Designing a nanobody against the flagellar protein FliJ

The nanobody covers a helical face of FliJ from Nitrosomonas, where tyrosines, leucines and a phenylalanine form a largely hydrophobic patch edged by charged and polar side chains. All structures and binding outcomes here are computed predictions, with nothing measured at the bench.

Target sequence: MATLHSLKRLLEHAQQQLDDSATKLARLNLKQQESEKTLKLLVDYRRSYQNRIMASAEDGIDPVEWRNYQAFIGKLDTAIGEQQKVVARSLQHTAAGHAEFHAHRRRLKSYGTLAQRHQLDHAAQLSKQEQRQQDEHTTNGISHRSRSR

Starting nanobody: EVQLVESGGRLVRTGGSLRLSCAASGYGFKYSVMGWFRQAPGKEREVVAAIIVVTGIAWYADSVKGRFTISRDNAKNTVYLQMNSLKPEDTAVYYCARLDRPTGGQLLPSDYDYWGQGTQVTVSS

Predicted structure:
Amino acid sequence: MATLHSLKRLLEHAQQQLDDSATKLARLNLKQQESEKTLKLLVDYRRSYQNRIMASAEDGIDPVEWRNYQAFIGKLDTAIGEQQKVVARSLQHTAAGHAEFHAHRRRLKSYGTLAQRHQLDHAAQLSKQEQRQQDEHTTNGISHRSRSR
Amino acid sequence: EVQLVESGGRLVRTGGSLRLSCAASGYGFKYSVMGWFRQAPGKEREVVAAIIVVTGIAWYADSVKGRFTISRDNAKNTVYLQMNSLKPEDTAVYYCARLDRPTGGQLLPSDYDYWGQGTQVTVSS
Repeated sequence: MATLHSLKRLLEHAQQQLDDSATKLARLNLKQQESEKTLKLLVDYRRSYQNRIMASAEDGIDPVEWRNYQAFIGKLDTAIGEQQKVVARSLQHTAAGHAEFHAHRRRLKSYGTLAQRHQLDHAAQLSKQEQRQQDEHTTNGISHRSRSR
Repeated sequence: EVQLVESGGRLVRTGGSLRLSCAASGYGFKYSVMGWFRQAPGKEREVVAAIIVVTGIAWYADSVKGRFTISRDNAKNTVYLQMNSLKPEDTAVYYCARLDRPTGGQLLPSDYDYWGQGTQVTVSS
């Protein structure tokens, strides 16, 4: 059975692992946000460009301008598709980081429960010792004997 | 704060080549759209090329397509315009511009938030 001192060291180590996993998760969240911002930028740009060209088409569009539009939209759609894959991968990495963080948190709680149980058992043993000492003083009669066994 | 500084404009002969640079300061260069514009005497400022910095996707005006190339160097926060097969009609003051949010495209001067001071390009016959 681990001593209370040994349990305290396990708690310190588990706390460090939790803190490290929280730092890693924060970094993964930032990378995910960056990847999502890039995707939004590309989607917003594609929409704005398409709206501009459609408005120009209502006034008559030059065939060369139309071909340039089609080529550029194709480049944007390709980049959007690739960026969607980046976002999906970043989401997977963040989900894994979350699972790791929660595993460490559960482990810390488990060690905390063991330490609390150990402290309650120790307090119960002290209370039994105090009661035995009081009983020894009491069992020496009304005049409070100091010892019996 | 964003500041844009163009360089590289000079006199060149018809058929010559020239490379313009635009050094951008301030945060957010990676997520910006950068553009090159030009203004010939007596004419309105017009877009030449634009680039989505984060991906390198570029757009070109038809008058320069195949002759000009826009590029960027994210480490230096710099955008370039490589100008080949130069013609007298390319003579203009060239401006670098930056757009932090796409709000209607990249084709008009009014689409851009920040501007450089301009650099003169003159193409002689």

Numbering runs sequentially along each chain and follows no antibody scheme. At the start, the binder's CDR1 touches target Lys37 and Tyr45, CDR2 spreads from Thr38 and Leu42 across to Phe72 and Leu76, and CDR3 runs from Leu41 to Arg52. Every mutation is in the binder and is made on the baseline, the best design so far.

1. Glutamate in place of Asp111 is favored by the calculation and becomes the baseline. This CDR3 residue forms a salt bridge with target Arg52 before and after, so the extra methylene may simply give a more comfortable reach. Binder Thr103 adds a backbone hydrogen bond to the same arginine, although CDR2 gives up packing against target Leu42 and Tyr49.

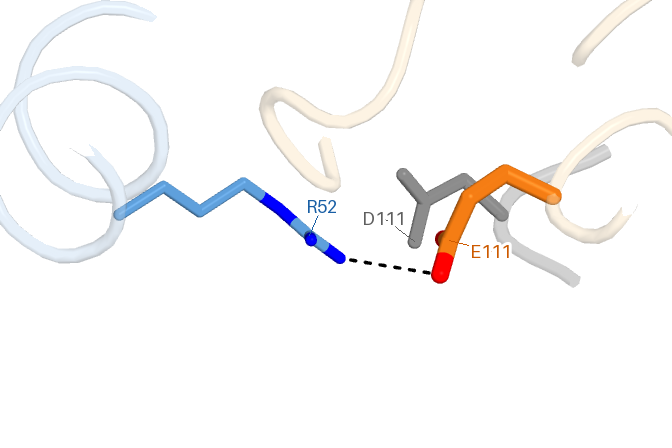
Glutamate (orange) in place of Asp111 (gray), with target Arg52 (blue). In every panel, a dashed line is a polar contact in that particular model; the text follows the consensus of the predictions, so the two can differ.

2. With tyrosine in place of Ile52, the mutant is strongly disfavored. The CDR2 isoleucine rests against target Tyr45, whereas the tyrosine version cannot be placed reliably on the target. The likely reason is that a bulky phenol ring does not fit where the smaller aliphatic group sits.

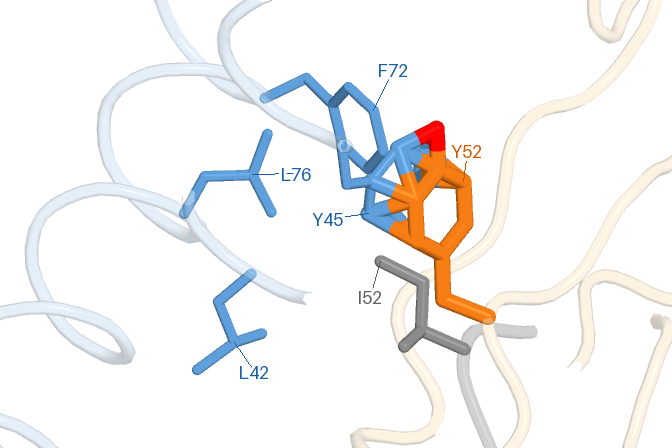
Tyrosine in place of Ile52, with target Leu42, Tyr45, Phe72 and Leu76.

3. Isoleucine in place of Tyr31, with alanine in place of Gly104, is heavily disfavored by the calculation. In the baseline, Tyr31 of CDR1 lies against target Lys37 and Leu41, while Gly104 of CDR3 skims target Tyr45, Ser48, Tyr49 and Arg52. The mutant has no dependable binding mode, and either mutation could be responsible.

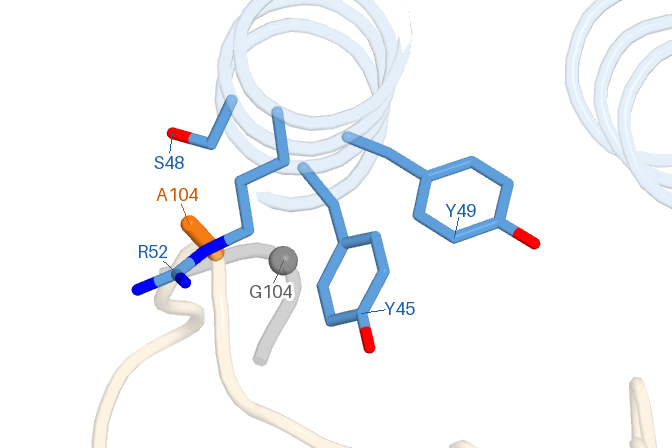
Alanine in place of Gly104, overlaid on the baseline pose, with target Tyr45, Ser48, Tyr49 and Arg52.

4. Pairing serine in place of Tyr31 with proline in place of Thr103 is strongly disfavored, and the binder's placement becomes uncertain. Serine removes the ring that meets target Lys37 and Leu41. Proline may distort the stretch of backbone that hydrogen-bonds to target Arg52.

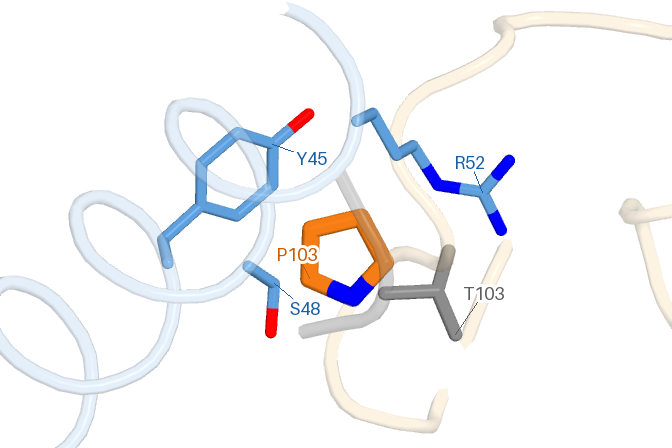
Proline in place of Thr103, overlaid on the baseline pose, with target Tyr45, Ser48 and Arg52.

5. Leucine in place of Gln106 and threonine in place of Leu107 are together favored by the calculation, and both carry forward. Position 106 shifts from target Tyr49 to Phe72, a natural partner for leucine, while 107 has no consistent contact in either form. Binder Ile57 now reaches target Ala79, Asp62 meets target Val64, and Ala58 makes a backbone hydrogen bond to target Lys75, though Ile52 leaves target Tyr45. The gain belongs to the pair.

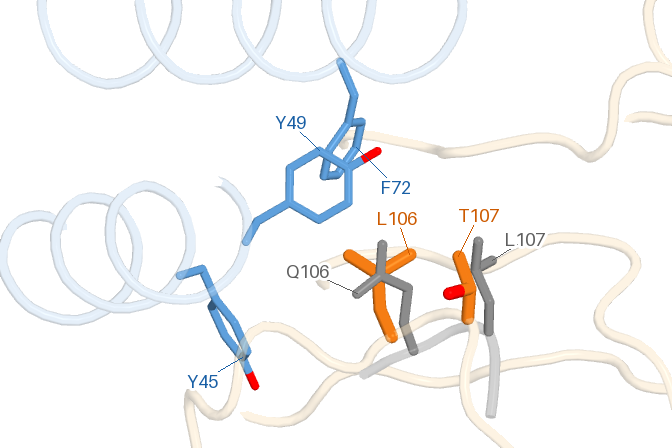
Leucine in place of Gln106 and threonine in place of Leu107, with target Tyr45, Tyr49 and Phe72.

6. A mutant with tyrosine in place of Ile57 and glycine in place of Leu108 is disfavored by a wide margin. Ile57 normally nestles against target Phe72, Lys75 and Ala79, while Leu108 only grazes target Arg52. No credible complex emerges, perhaps because the ring crowds CDR2 or the glycine loosens CDR3.

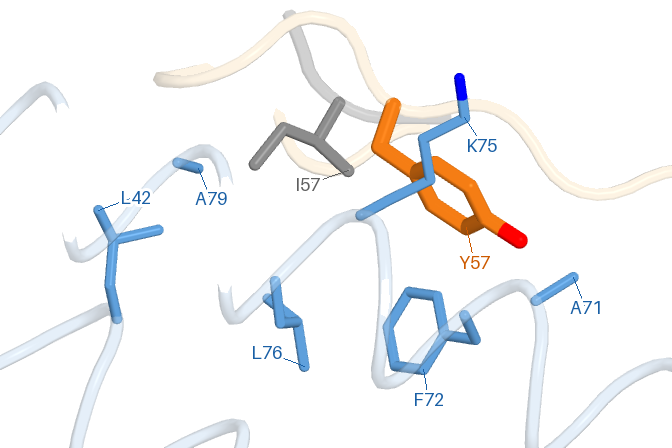
Tyrosine in place of Ile57, with target residues including Phe72, Lys75 and Ala79.

7. Valine in place of Trp59, with methionine in place of Leu99, is disfavored. Valine keeps the contact with target Phe72, and methionine, like leucine, just brushes target Tyr45. Elsewhere the binder gains packing on target Leu41, Tyr45 and Leu76, but loses Ala79, Val64 and the backbone bond to Lys75. A smaller residue at 59 may let CDR2 settle differently.

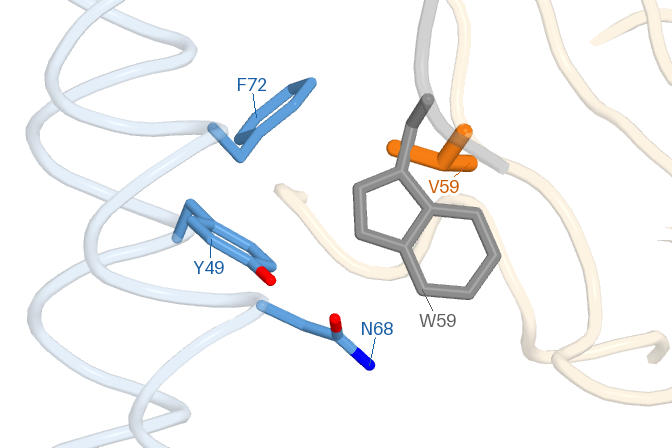
Valine in place of Trp59, with target Tyr49, Asn68 and Phe72.

8. Serine in place of Tyr31, now with glutamine in place of Gly104, is strongly disfavored by the calculation and yields no trustworthy pose. The ring against target Lys37 is gone, and a long side chain appears where the loop passes close to the helix. Either could matter, and the pairing cannot separate them.

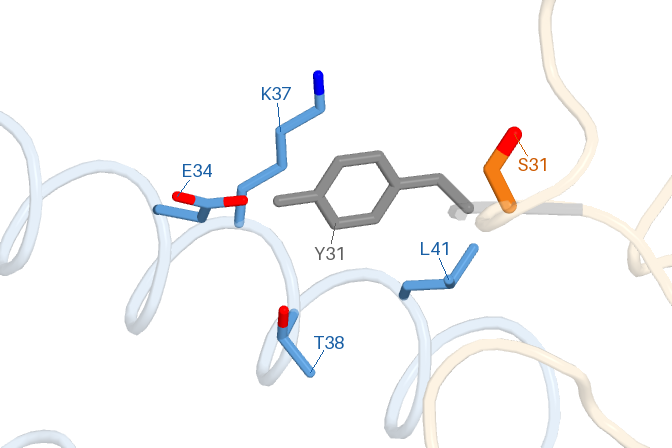
Serine in place of Tyr31, with target Glu34, Lys37, Thr38 and Leu41.

9. Putting tyrosine in place of both Leu99 and Arg101 is heavily disfavored. Tyr99 makes fuller contact with target Tyr45, as does binder Ile52, but position 101 loses its backbone hydrogen bond to that residue. The Thr103 bond to target Arg52 and the packing on target Val64 also go. Added aromatic contact apparently fails to offset the disturbance.

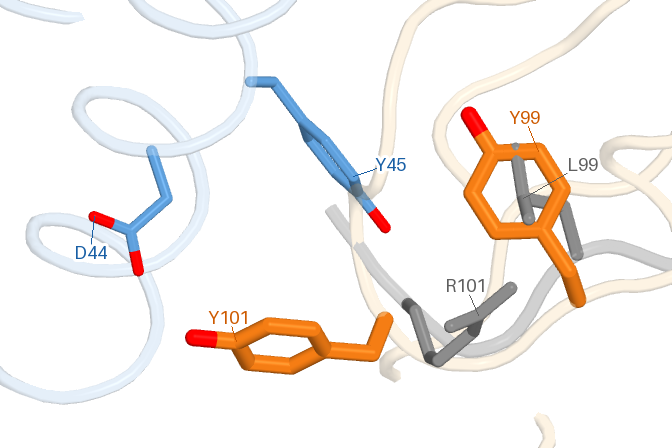
Tyrosines in place of Leu99 and Arg101, with target Asp44 and Tyr45.

10. With serine in place of Ile57 and glutamate in place of Thr103, the design is strongly disfavored and its docking is unresolved. Serine probably cannot reproduce the isoleucine's packing against target Phe72, Lys75 and Ala79. Glutamate may also unsettle the backbone bond from position 103 to target Arg52.

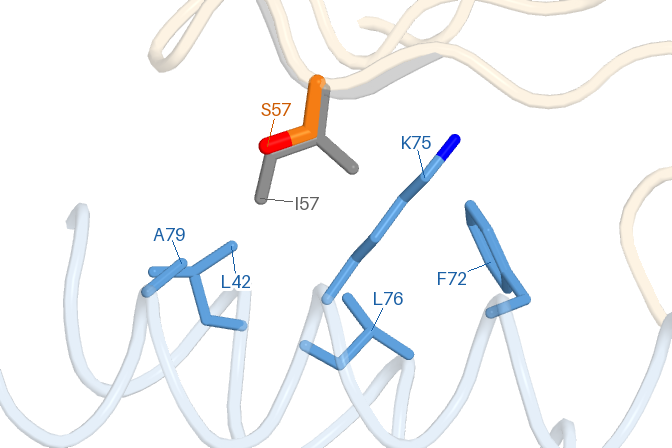
Serine in place of Ile57, overlaid on the baseline pose, with target Leu42, Phe72, Lys75, Leu76 and Ala79.

11. Glutamine in place of Val33, with lysine in place of Leu99, is favored by the calculation and becomes the baseline. Valine simply leans on target Tyr45, but glutamine packs against both Tyr45 and Tyr49, with a backbone hydrogen bond to the former and a side-chain bond to the latter. Lys99 remains peripheral. Binder Tyr31 adds a backbone bond to target Tyr45 and packing on Leu41, and Ile52 returns to target Tyr45, while the contact with target Val64 and the Thr103 bond to target Arg52 lapse. An amide suits tyrosine hydroxyls, though neither mutation is tested alone.

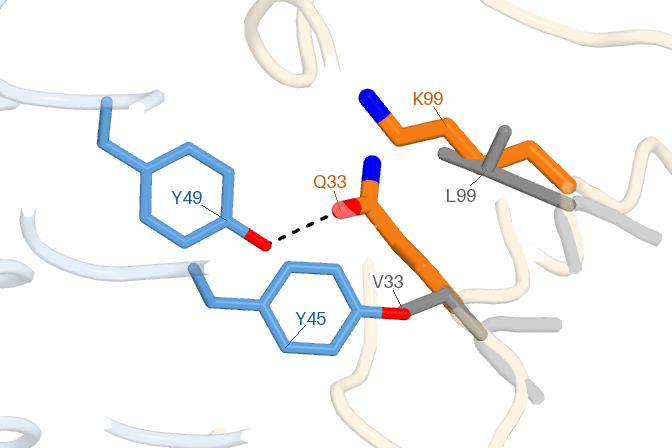
Glutamine in place of Val33 and lysine in place of Leu99, with target Tyr45 and Tyr49.

12. Phenylalanine in place of Arg101 and valine in place of Leu108 give a strongly disfavored mutant. Position 101 hardly touches target Tyr45 either way, and the shorter valine loses leucine's packing against target Arg52. That modest change in contacts does not fully explain so large a drop.

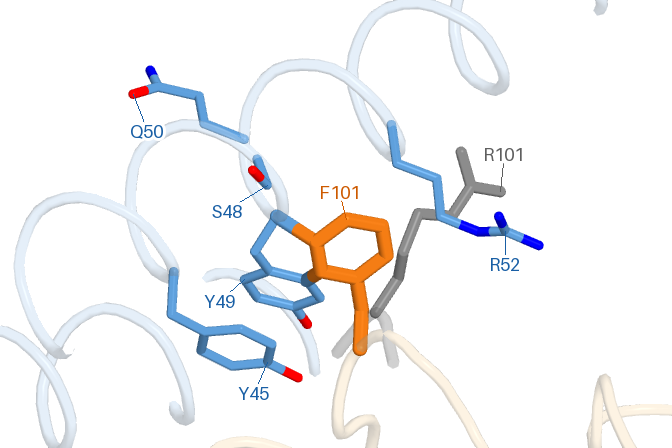
Phenylalanine in place of Arg101, with the baseline overlaid on the mutant pose, near target Tyr45, Ser48, Tyr49 and Arg52.

13. Isoleucine in place of Arg101, with tryptophan in place of Pro102, is heavily disfavored by the calculation. The proline sits against target Leu41, Asp44 and Tyr45, while the arginine makes only glancing contact. An indole may be too large here, but the mutant's pose is too uncertain to tell.

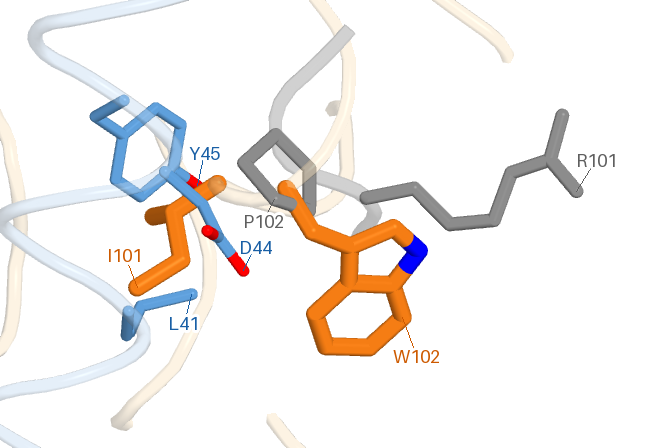
Isoleucine in place of Arg101 and tryptophan in place of Pro102, overlaid on the baseline pose, with target Leu41, Asp44 and Tyr45.

14. Combining serine in place of Pro102 with glycine in place of Thr107 is strongly disfavored. Serine keeps target Asp44 and Tyr45 but misses Leu41, and position 107 stays marginal. Binder Asp62 gains a hydrogen bond to target Asn68, yet Tyr31 loses its bond to target Tyr45, and Gln33 and Ile52 stop packing against target Tyr49. Both mutations could make CDR3 too flexible.

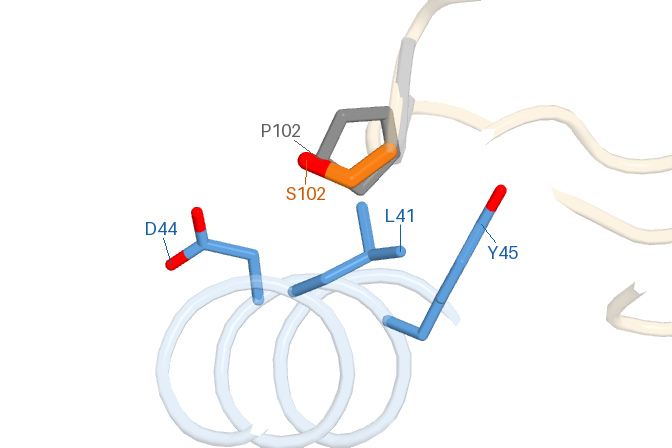
Serine in place of Pro102, with target Leu41, Asp44 and Tyr45.

15. Tryptophan in place of Pro102, this time with glutamine in place of Gly105, is disfavored by a large margin. Tryptophan trades target Asp44 for Leu42. Glutamine turns light contact into packing on target Tyr49 and Tyr69, hydrogen-bonding to the latter. Although binder Gly104 gains a backbone bond to target Tyr45, CDR1 loses its hydrogen bonds to target Tyr45 and Tyr49, suggesting that the bulkier CDR3 displaces it.

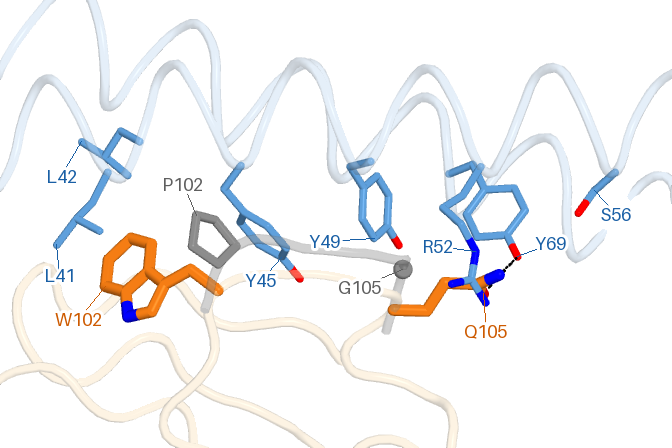
Tryptophan in place of Pro102 and glutamine in place of Gly105, with target residues including Leu42, Tyr45, Tyr49 and Tyr69.

16. Lysine in place of Pro102 is neither favored nor disfavored by the calculation, so the baseline keeps proline. Lysine preserves the packing on target Leu41, Asp44 and Tyr45 and adds a backbone hydrogen bond to target Ser48. Its aliphatic stem seems able to stand in for the proline ring.

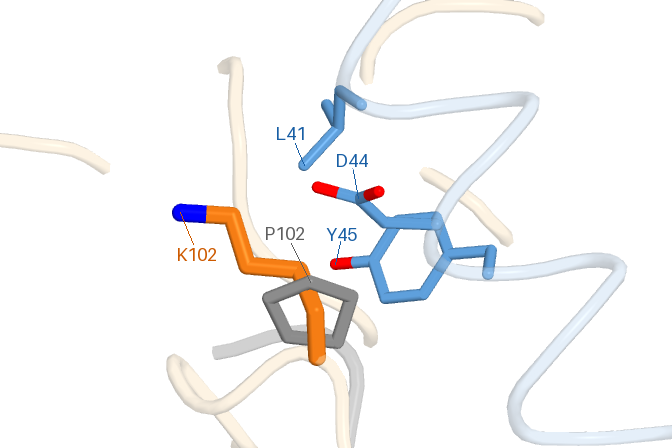
Lysine in place of Pro102, with target Leu41, Asp44 and Tyr45.

17. With isoleucine in place of Gly105 and arginine in place of Leu108, the mutant is disfavored. Isoleucine presses against target Tyr49 and Arg52, which glycine only skims, but Arg108 brings a probably repulsive positive charge beside target Arg52, where leucine packs in the baseline. Hydrogen bonding to target Tyr45 is reshuffled: the backbone bonds of binder Tyr31 and Gln33 give way to new bonds from Gln33, Lys99 and Arg101. Tyr31 also leaves target Leu41.

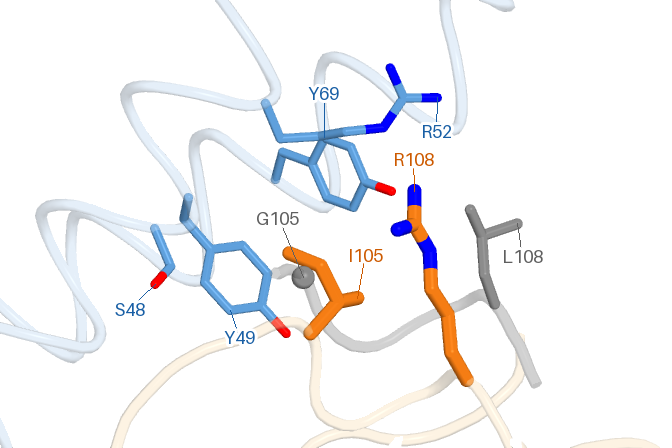
Isoleucine in place of Gly105 and arginine in place of Leu108, with target Ser48, Tyr49, Arg52 and Tyr69.

The best design is mutant 11, which carries Gln33, Lys99, Leu106, Thr107 and Glu111. The calculation strongly favors it over the start and models its interface with confidence.

Final nanobody: EVQLVESGGRLVRTGGSLRLSCAASGYGFKYSQMGWFRQAPGKEREVVAAIIVVTGIAWYADSVKGRFTISRDNAKNTVYLQMNSLKPEDTAVYYCARKDRPTGGLTLPSEYDYWGQGTQVTVSS

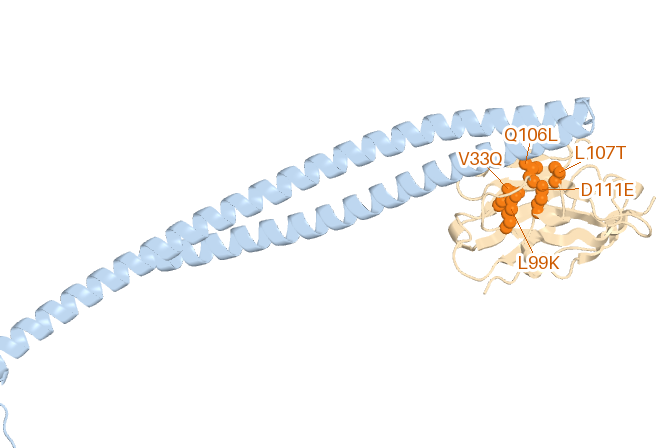
The final complex, with the target pale blue, the binder pale orange and side chains that differ from the start as orange spheres.

The predictions favor a binder that covers the target's aromatic center, Tyr45, Tyr49 and Phe72, with moderately sized side chains. Aliphatic Ile52, Ile57 and Leu106 supply packing alongside Trp59, and Gln33 adds hydrogen bonds to the target tyrosines. Toward target Leu41, the favored designs keep an aromatic residue at 31 and proline at 102, where lysine serves about equally well. Target Arg52 is best met by an acid at 111, glutamate over aspartate, with leucine at 108. Framework residues Tyr60 and Lys65 complete the site by hydrogen-bonding to target Asn68.

The clearest thing to avoid is tyrosine at 52. Paired mutations also argue, less specifically, against replacing Tyr31 or Ile57, enlarging Gly104 or Gly105, using tryptophan or serine at 102, or placing a positive charge beside target Arg52. Extra local contact tends to be disfavored when it costs the CDR1 backbone bonds to target Tyr45.